Redesigning an antibody Fv against early nodulin-like protein 8

The binder covered a leucine-rich patch of strands and an adjoining proline-containing loop on its target, early nodulin-like protein 8 from Arabidopsis thaliana.

Target sequence: QEIGKVSSTLYKVGDLDAWGIPIDAKVYSKWPKSHSFKIGDSLLFLYPPSEDSLIQVTPSNFKSCNTKDPILYMNDGNSLFNLTQNGTLYFTSANPGHCTKYQKLLVSVGTYSAEAEALSPSSAADAPSYQNAFGSIPLSQKS

Starting Fv: VH: QVQLVQSGAEVKKPGASVKVSCKAFGYTLTSYDIHWVRQAPGQGLEWVGWIRFSKGDTNYAQKFQGRVTMTRDTSISTAYMELSRLRSDDTAVYYCARTPILPTRRPIWGQGTMVTVSS VL: DIQMTQSPSSVSASVGDRVTIACRASESIQYRLNWYQQRPGKAPQLLIYAAQFLASGVPSRFSGSGSGTDFTLTINSLQPEDFATYYCQQSSNNTYTFGGGTKLEIK

Co-folded model of the target and the binder:
């Protein structure tokens, strides 16, 4: 059984780039590589609410930029997403054109990422949890 | 230079209404929410509500629900706050402020509009 | 609406002192808390957002901590320009309630 090290880190998605159509297409593919995401961590998405949104989507809709019927939708400008399960999460904007302009973020929770094949020493202590995570952020988010 | 410029001071009688304007210079408001915050003399800050400039939807603090109306005119980059059935404890400086927090930008505040309600 | 309770209402301190200001929300707001500084006769200015992040241009002697319902603003090595009134503000549920303020006065 994995030792229950509960750490709670709040990550500001994109750091100074925040959440939006990125100036450099690689912003959201590079940002997650500098972090080791664990159950108990949180993601903070900062954006102008009149111009943007946050949605969680399926892997196939992430790839195709199909933003209809998202798993989760937020538009409050300071969207907080709690990481409750190991695995891969896919985020984009519901706003037209944003996903195809690379406003899309893949987050791997635990050691499931492609980086796990390289077996970085910094991630070795955080073996994947096999316990069920807490629930997702409700779809009935505020507006 | 980016600025929010508000209309001038107002003196009103109890029971009247006041409409304060907030005009943006140096940028558009279409991407942002405009917040209204008031401060009575010697008192703290009180959030009144916001308007989402692009769609015109609003959210008001419960205390002001039914007495405040926020509107905007996208053609002149101007937001408005109207407060009705004024009473003496509505005497305050009313600020408009642009936008939620972004890592690289601070919110932009208007200069404030003094509204005095006296008999 | 979420209510914010701020304490103390005023603090007397000297240049160089460490000052701590508390803010409590009536329900969990997670990290959705901002801190503002207001100098006399001026509009408020953002200091800290999401409980812990410094706004652009804010000196590192300011720090914020907390989550859920209990939050703290700390000013290390107080400077003459720090004598002002400080407000917390929650940003949950698309509402933006302020605390009552803490006036920081020179001793």
């Amino acid at each position: 059984q994995e030792i229950g090290k509960v750490s709670s880190t709040l990550y500001k998605v994109g750091d100074l780039d925040a959440w939006g159509i990125p100036i450099d297409a690689k912003v959201y593919s590079k940002w997650p590589k500098s972090h080791s995401f664990k159950i108990g961590d949180s993601l903070l998405f900062l954006y102008p609410p009149s111009e943007d949104s946050l949605i969680q989507v399926t892997p196939s809709n992430f790839k195709s930029c199909n933003t209809k019927d998202p798993i989760l939708y937020m538009n409050d400008g300071n969207s907080l997403f709690n990481l409750t399960q190991n695995g891969t999460l896919y985020f984009t904007s519901a706003n037209p054109g944003h996903c195809t302009k690379y406003q899309k973020l893949l987050v791997s929770v635990g050691t499931y990422s492609a980086e796990a094949e390289a077996l970085s020493p910094s991630s070795a202590a955080d073996a994947p949890s096999y316990q069920n995570a807490f629930g997702s952020i409700p779809l009935s988010q505020k507006s | 230079q980016v600025q929010l410029v508000q209309s001038g001071a107002e003196v009103k009688k109890p029971g009247a209404s006041v409409k304060v304007s907030c005009k943006a210079f140096g940028y558009t408001l279409t991407s942002y929410d405009i917040h209204w915050v008031r401060q009575a003399p010697g008192q703290g800050l009180e959030w009144v509500g916001w308007i989402r400039f692009s769609k015109g939807d609003t959210n008001y603090a419960q205390k002001f629900q039914g007495r405040v109306t926020m509107t905007r005119d996208t053609s002149i980059s101007t937001a408005y706050m109207e407060l009705s059935r004024l009473r003496s404890d509505d005497t305050a400086v009313y600020y408009c402020a642009r936008t939620p927090i972004l890592p690289t930008r601070r919110p932009i505040w208007g200069q404030g509009t003094m509204v005095t309600v006296s008999s | 609406d979420i209510q914010m309770t701020q304490s103390p209402s005023s603090v007397s301190a000297s240049v160089g002192d460490r000052v701590t200001i508390a803010c409590r929300a009536s329900e969990s707001i997670q990290y959705r808390l901002n801190w503002y500084q207001q100098r006399p006769g001026k509009a408020p200015q953002l200091l800290i957002y999401a409980a812990q992040f410094l706004a652009s241009g804010v000196p590192s002697r300011f720090s914020g901590s907390g989550s859920g319902t209990d939050f703290t603003l700390t000013i290390n090595s107080l400077q003459p320009e720090d004598f002002a009134t400080y407000y917390c503000q929650q940003s949950s549920n698309n509402t933006y309630t302020f605390g009552g303020g803490t006036k920081l006065e020179i001793k």

Numbering is sequential along each chain; binder residues are marked VH or VL, and unmarked residues belong to the target. Initially, VL lay across the strands at Leu10, Lys12 and Leu80, while VH reached from Leu16 and Leu46 to the loop spanning Tyr47 to Glu51. All structures and binding outcomes were computed, and none was tested experimentally. Each variant was made from the best design so far, the incumbent.

1. VH P100F replaced a CDR-H3 proline that only grazed Tyr47, Pro48 and Pro49. Predicted affinity increased, and the variant became the incumbent. The phenylalanine packed against those same residues, suggesting that its ring supplied nonpolar contact beyond the proline's reach.

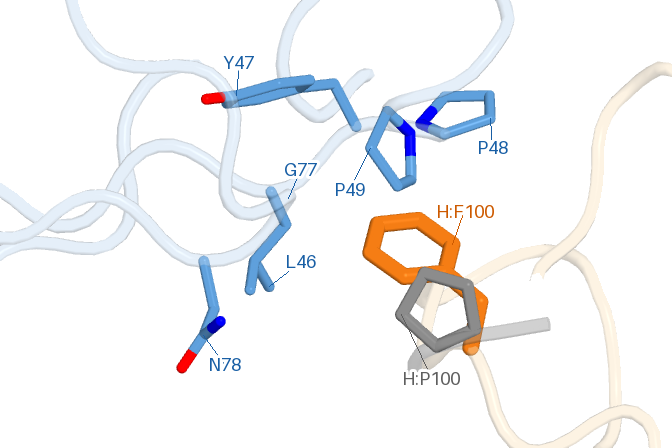
VH P100F beside target Tyr47, Pro48 and Pro49, with the old side chain gray, the new one orange and target residues blue. Each close-up shows one of several predicted models, with close polar atoms joined by dashes; the text goes by what most predictions agree on, which may be fewer bonds.

2. VH R52Q + VL Q30P changed an arginine resting on Pro49 and a glutamine that touched Leu80 and hydrogen-bonded to Asn82. The calculation disfavored the pair, which was dropped. In a shifted pose, VH Gln52 met Ser50, Leu139 and Ser140, while VL Pro30 kept only Leu80. Proline's inability to preserve the hydrogen bond may have contributed.

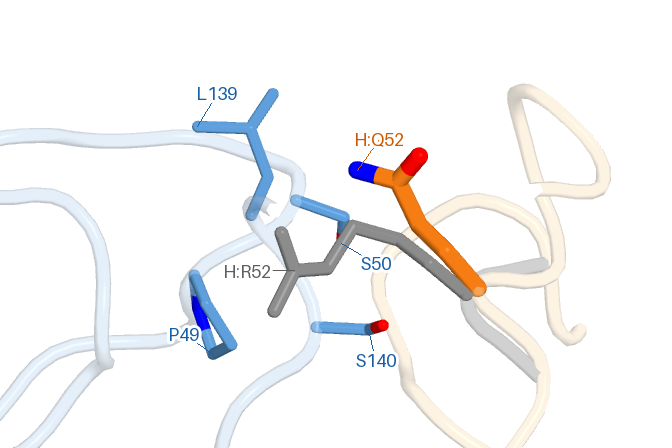
VH R52Q near target Pro49, Ser50, Leu139 and Ser140, with the old binder superimposed on the new pose.

3. VH L102A shortened a CDR-H3 leucine lying against Leu46 and Tyr47. The swap was predicted to impair binding, so the incumbent stayed. Alanine made no steady contact, and the binder shifted, separating VH Arg52 and VH Phe100 from Pro49. With the surrounding residues unchanged, the leucine apparently helped seat the loop.

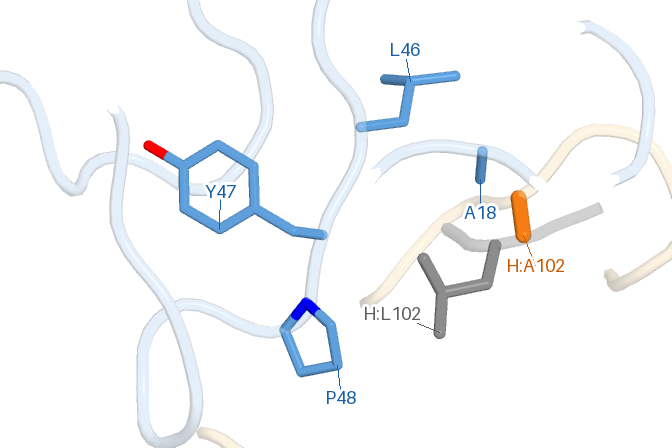
VH L102A with target Ala18, Leu46, Tyr47 and Pro48.

4. VH I101Y + VL F53D altered an isoleucine that brushed Leu46 and a phenylalanine covering Leu10, Lys12 and Leu44. Predicted binding was essentially unchanged, and neither swap was kept. VH Tyr101 packed along Tyr47 to Pro49 and against Gly77, but VH Phe100 lost both prolines. VL Asp53 gave up the leucines and formed a salt bridge with Lys12. Gains and losses may have cancelled.

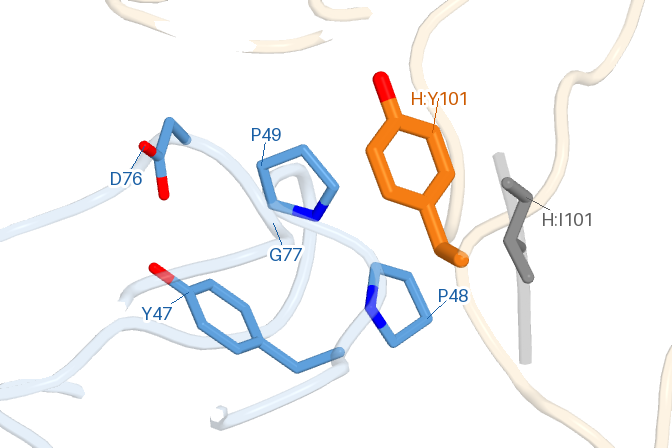
VH I101Y among target Tyr47, Pro48, Pro49 and Gly77.

5. VL Y31W + VL F53Y exchanged two rings that shared Leu10, the second also touching Lys12 and Leu44. The modelled interaction got weaker, and the variant was set aside. VL Trp31 added Ser8 and Ser42, while VL Tyr53 hydrogen-bonded to the Leu10 backbone but left Leu44. The pose shifted, perhaps because the enlarged side chains fitted the strands less comfortably.

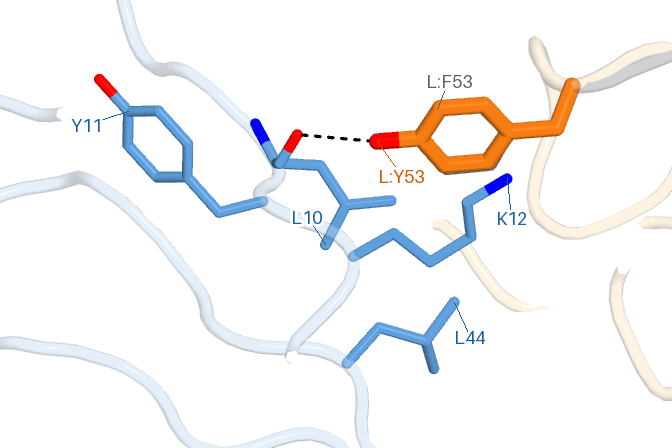
VL F53Y near target Leu10, Lys12 and Leu44, with the old binder overlaid on the new pose.

6. VH Y32H replaced a CDR-H1 tyrosine in faint contact with Ser50. Predicted affinity probably decreased, and the tyrosine stayed. Histidine touched Ser50 just as lightly, while contact with Pro49 passed from VH Arg52 to VH Asp33. These changes offered no clear explanation.

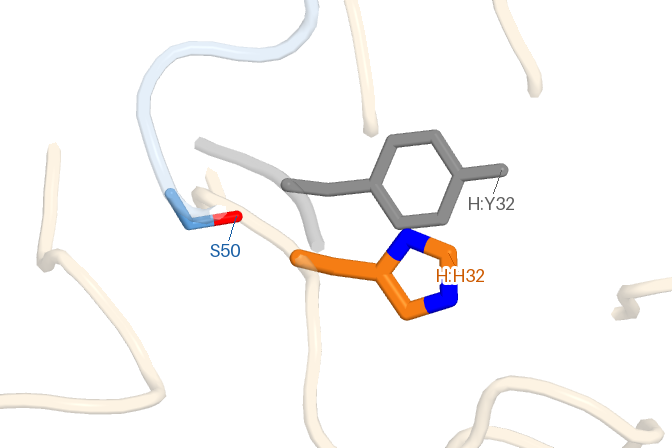
VH Y32H next to target Ser50.

7. VH F100W + VL Y31F enlarged the ring on Tyr47, Pro48 and Pro49 and removed the hydroxyl from the ring on Leu10. This variant was predicted to bind worse and was discarded. VL Phe31 added Leu80, but VH Trp100 moved onto Leu46, and VH Leu102 lost Leu46 and Tyr47. Tryptophan's bulk may have rearranged CDR-H3, although neither swap was tested alone.

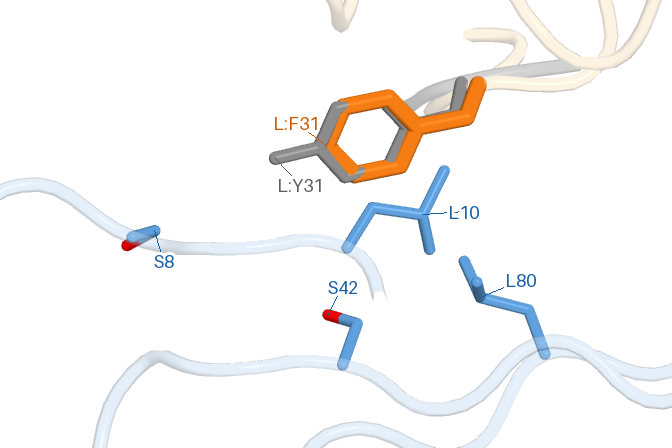
VL Y31F with target Ser8, Leu10, Ser42 and Leu80.

8. VH T99I + VH P103G + VL Y31F + VL R32N altered two loops. In CDR-H3, the threonine had no steady partner and the proline lay on Leu16, Ala18 and Leu46. In CDR-L1, the tyrosine touched Leu10 and the arginine skimmed Asp76, Asn78 and Leu80. The calculation strongly disfavored the combination, leaving the incumbent in place. The binder could not be positioned reliably, so no individual swap could be blamed.

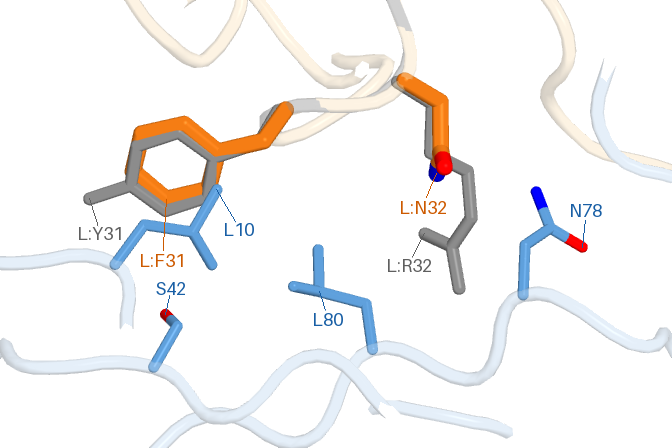
VL Y31F + VL R32N near target Leu10, Ser42, Asn78 and Leu80, with the old binder superimposed on the new pose.

9. VH R52N + VH F100Y + VL Y49D + VL A50K replaced the arginine on Pro49, the phenylalanine along Tyr47 to Pro49, a framework tyrosine that hydrogen-bonded to Lys12 and covered Leu46, and an alanine grazing Leu10 and Leu44. Predicted affinity decreased sharply, and nothing was carried forward. No dependable pose emerged. Placing charges beside the target's leucines might have been costly, but that remained conjecture.

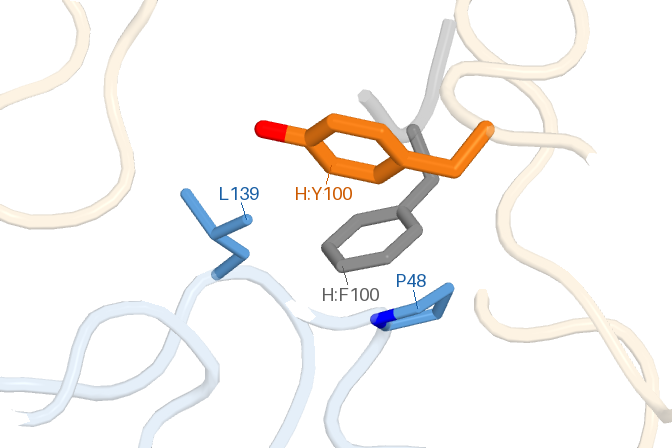
VH F100Y near target Pro48 and Leu139, with the old binder overlaid on the new pose.

10. VH S31H + VH R52W put rings in place of a serine touching Glu51 and the arginine on Pro49. The modelled interaction was about as strong as before, so the incumbent stood. VH His31 retained Glu51, and VH Trp52 covered Pro49 and Ser50. New hydrogen bonds from CDR-H2 were possibly offset by packing lost at VH Phe100 and VH Leu102.

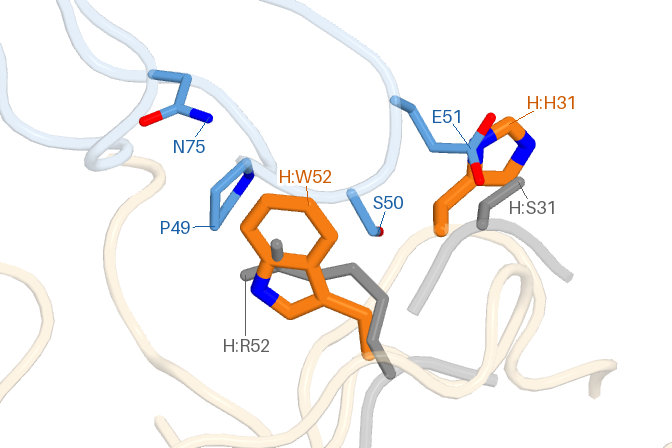
VH S31H + VH R52W beside target Pro49, Ser50, Glu51 and Asn75.

11. VH F53P + VH L102A + VH P103G + VL Y31F changed a CDR-H2 phenylalanine without steady contacts, the leucine on Leu46 and Tyr47, the proline on Leu16, Ala18 and Leu46, and the tyrosine on Leu10. The calculation favored this variant, and all four swaps entered the incumbent. The new VH residues touched the target only lightly, while VL Phe31 bridged Leu10 and Leu80 and VL Arg32 engaged Asn78. A trimmed CDR-H3 may have let VL settle against the strands. Three of these swaps had appeared in disfavored variants, so their effects seemed to depend on context.

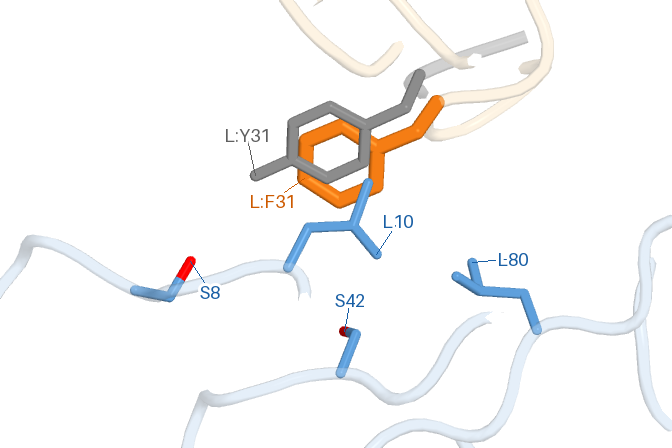
VL Y31F among target Ser8, Leu10, Ser42 and Leu80.

12. VH S31Q + VL R32L replaced a serine hydrogen-bonded to Glu51 and an arginine that now formed a salt bridge with Asp76 and a hydrogen bond to the Asn78 backbone. The pair was predicted to improve binding and was retained. VH Gln31 rested on Glu51, VL Leu32 packed against Asn78 and Leu80, and VL Ser91 gained a backbone hydrogen bond to Asn78. Leucine plausibly suited this edge of the nonpolar patch because it is easier to bury than a charge.

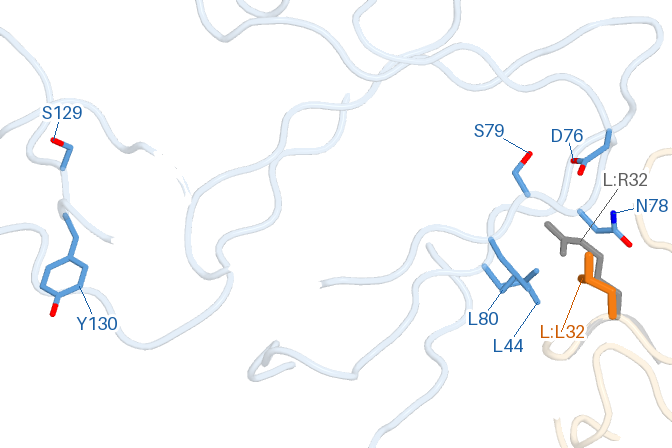
VL R32L with target Leu44, Asp76, Asn78 and Leu80.

13. VH Q31H + VH D33T altered the glutamine on Glu51 and an aspartate that held Ser50 through backbone and side-chain hydrogen bonds. The variant was predicted to bind far worse and was rejected. Its pose was too uncertain to interpret. Because VH His31 had been tolerated in variant 10, losing the aspartate was the likelier cause.

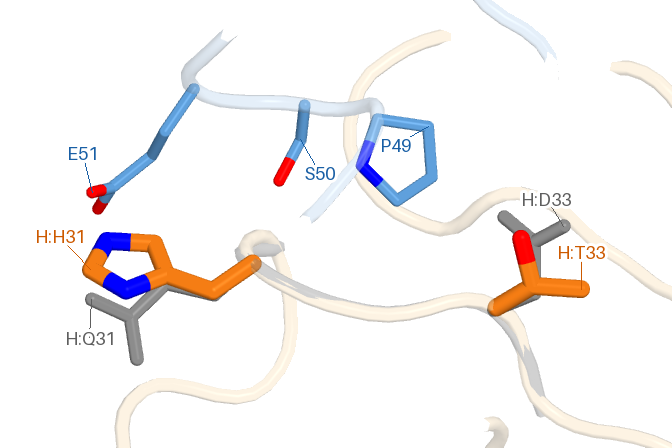
VH Q31H + VH D33T near target Pro49, Ser50 and Glu51, with the old binder superimposed on the new pose.

14. VH Q31S returned the glutamine resting on Glu51 to serine. Predicted affinity stayed about level, and the incumbent kept its glutamine. Serine restored the hydrogen bond to Glu51, apparently a fair exchange for the packing. This reversal suggested that VL R32L had supplied most of the gain in variant 12.

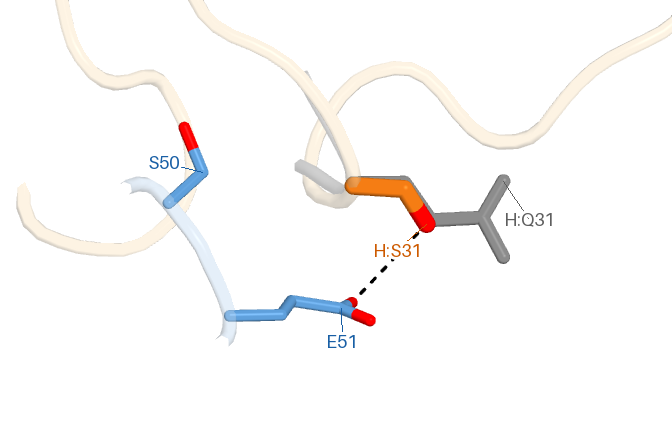
VH Q31S beside target Ser50 and Glu51.

The best design was variant 12, which was predicted to bind far better than the start. It carried VH S31Q + F53P + P100F + L102A + P103G and VL Y31F + R32L.

Final Fv: VH: QVQLVQSGAEVKKPGASVKVSCKAFGYTLTQYDIHWVRQAPGQGLEWVGWIRPSKGDTNYAQKFQGRVTMTRDTSISTAYMELSRLRSDDTAVYYCARTFIAGTRRPIWGQGTMVTVSS VL: DIQMTQSPSSVSASVGDRVTIACRASESIQFLLNWYQQRPGKAPQLLIYAAQFLASGVPSRFSGSGSGTDFTLTINSLQPEDFATYYCQQSSNNTYTFGGGTKLEIK

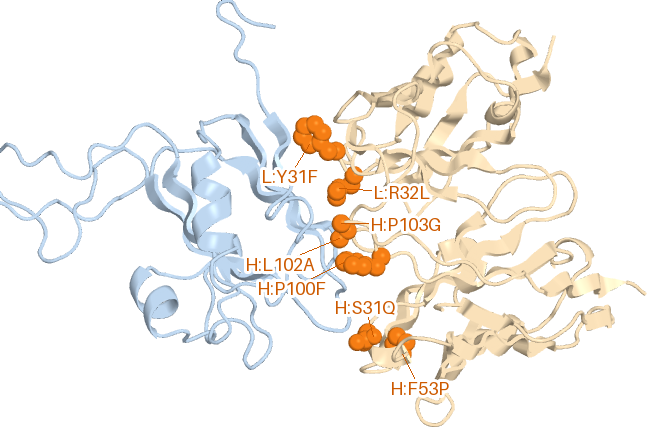
The final complex, with the target pale blue, the binder pale orange and side chains differing from the start shown as orange spheres.

Against this target, the predictions favored nonpolar side chains of moderate size: VH Phe100 on Tyr47 and Pro48, and VL Phe31, VL Leu32 and VL Phe53 across the Leu10 and Leu80 patch. Hydrogen bonds bordered that packing, joining VH Asp33 to Ser50, VL Tyr49 to Lys12, VL Gln30 to Asn82 and VL Ser91 to Asn78. VH position 31 accepted serine or glutamine.

Shortening VH Leu102 on its own was disfavored. With less certainty, because the swaps came in groups, the predictions also argued against tryptophan at VH 100 or VL 31, charges at VL 49 and 50, and giving up the side chains that hydrogen-bonded to Ser50 and Asn82.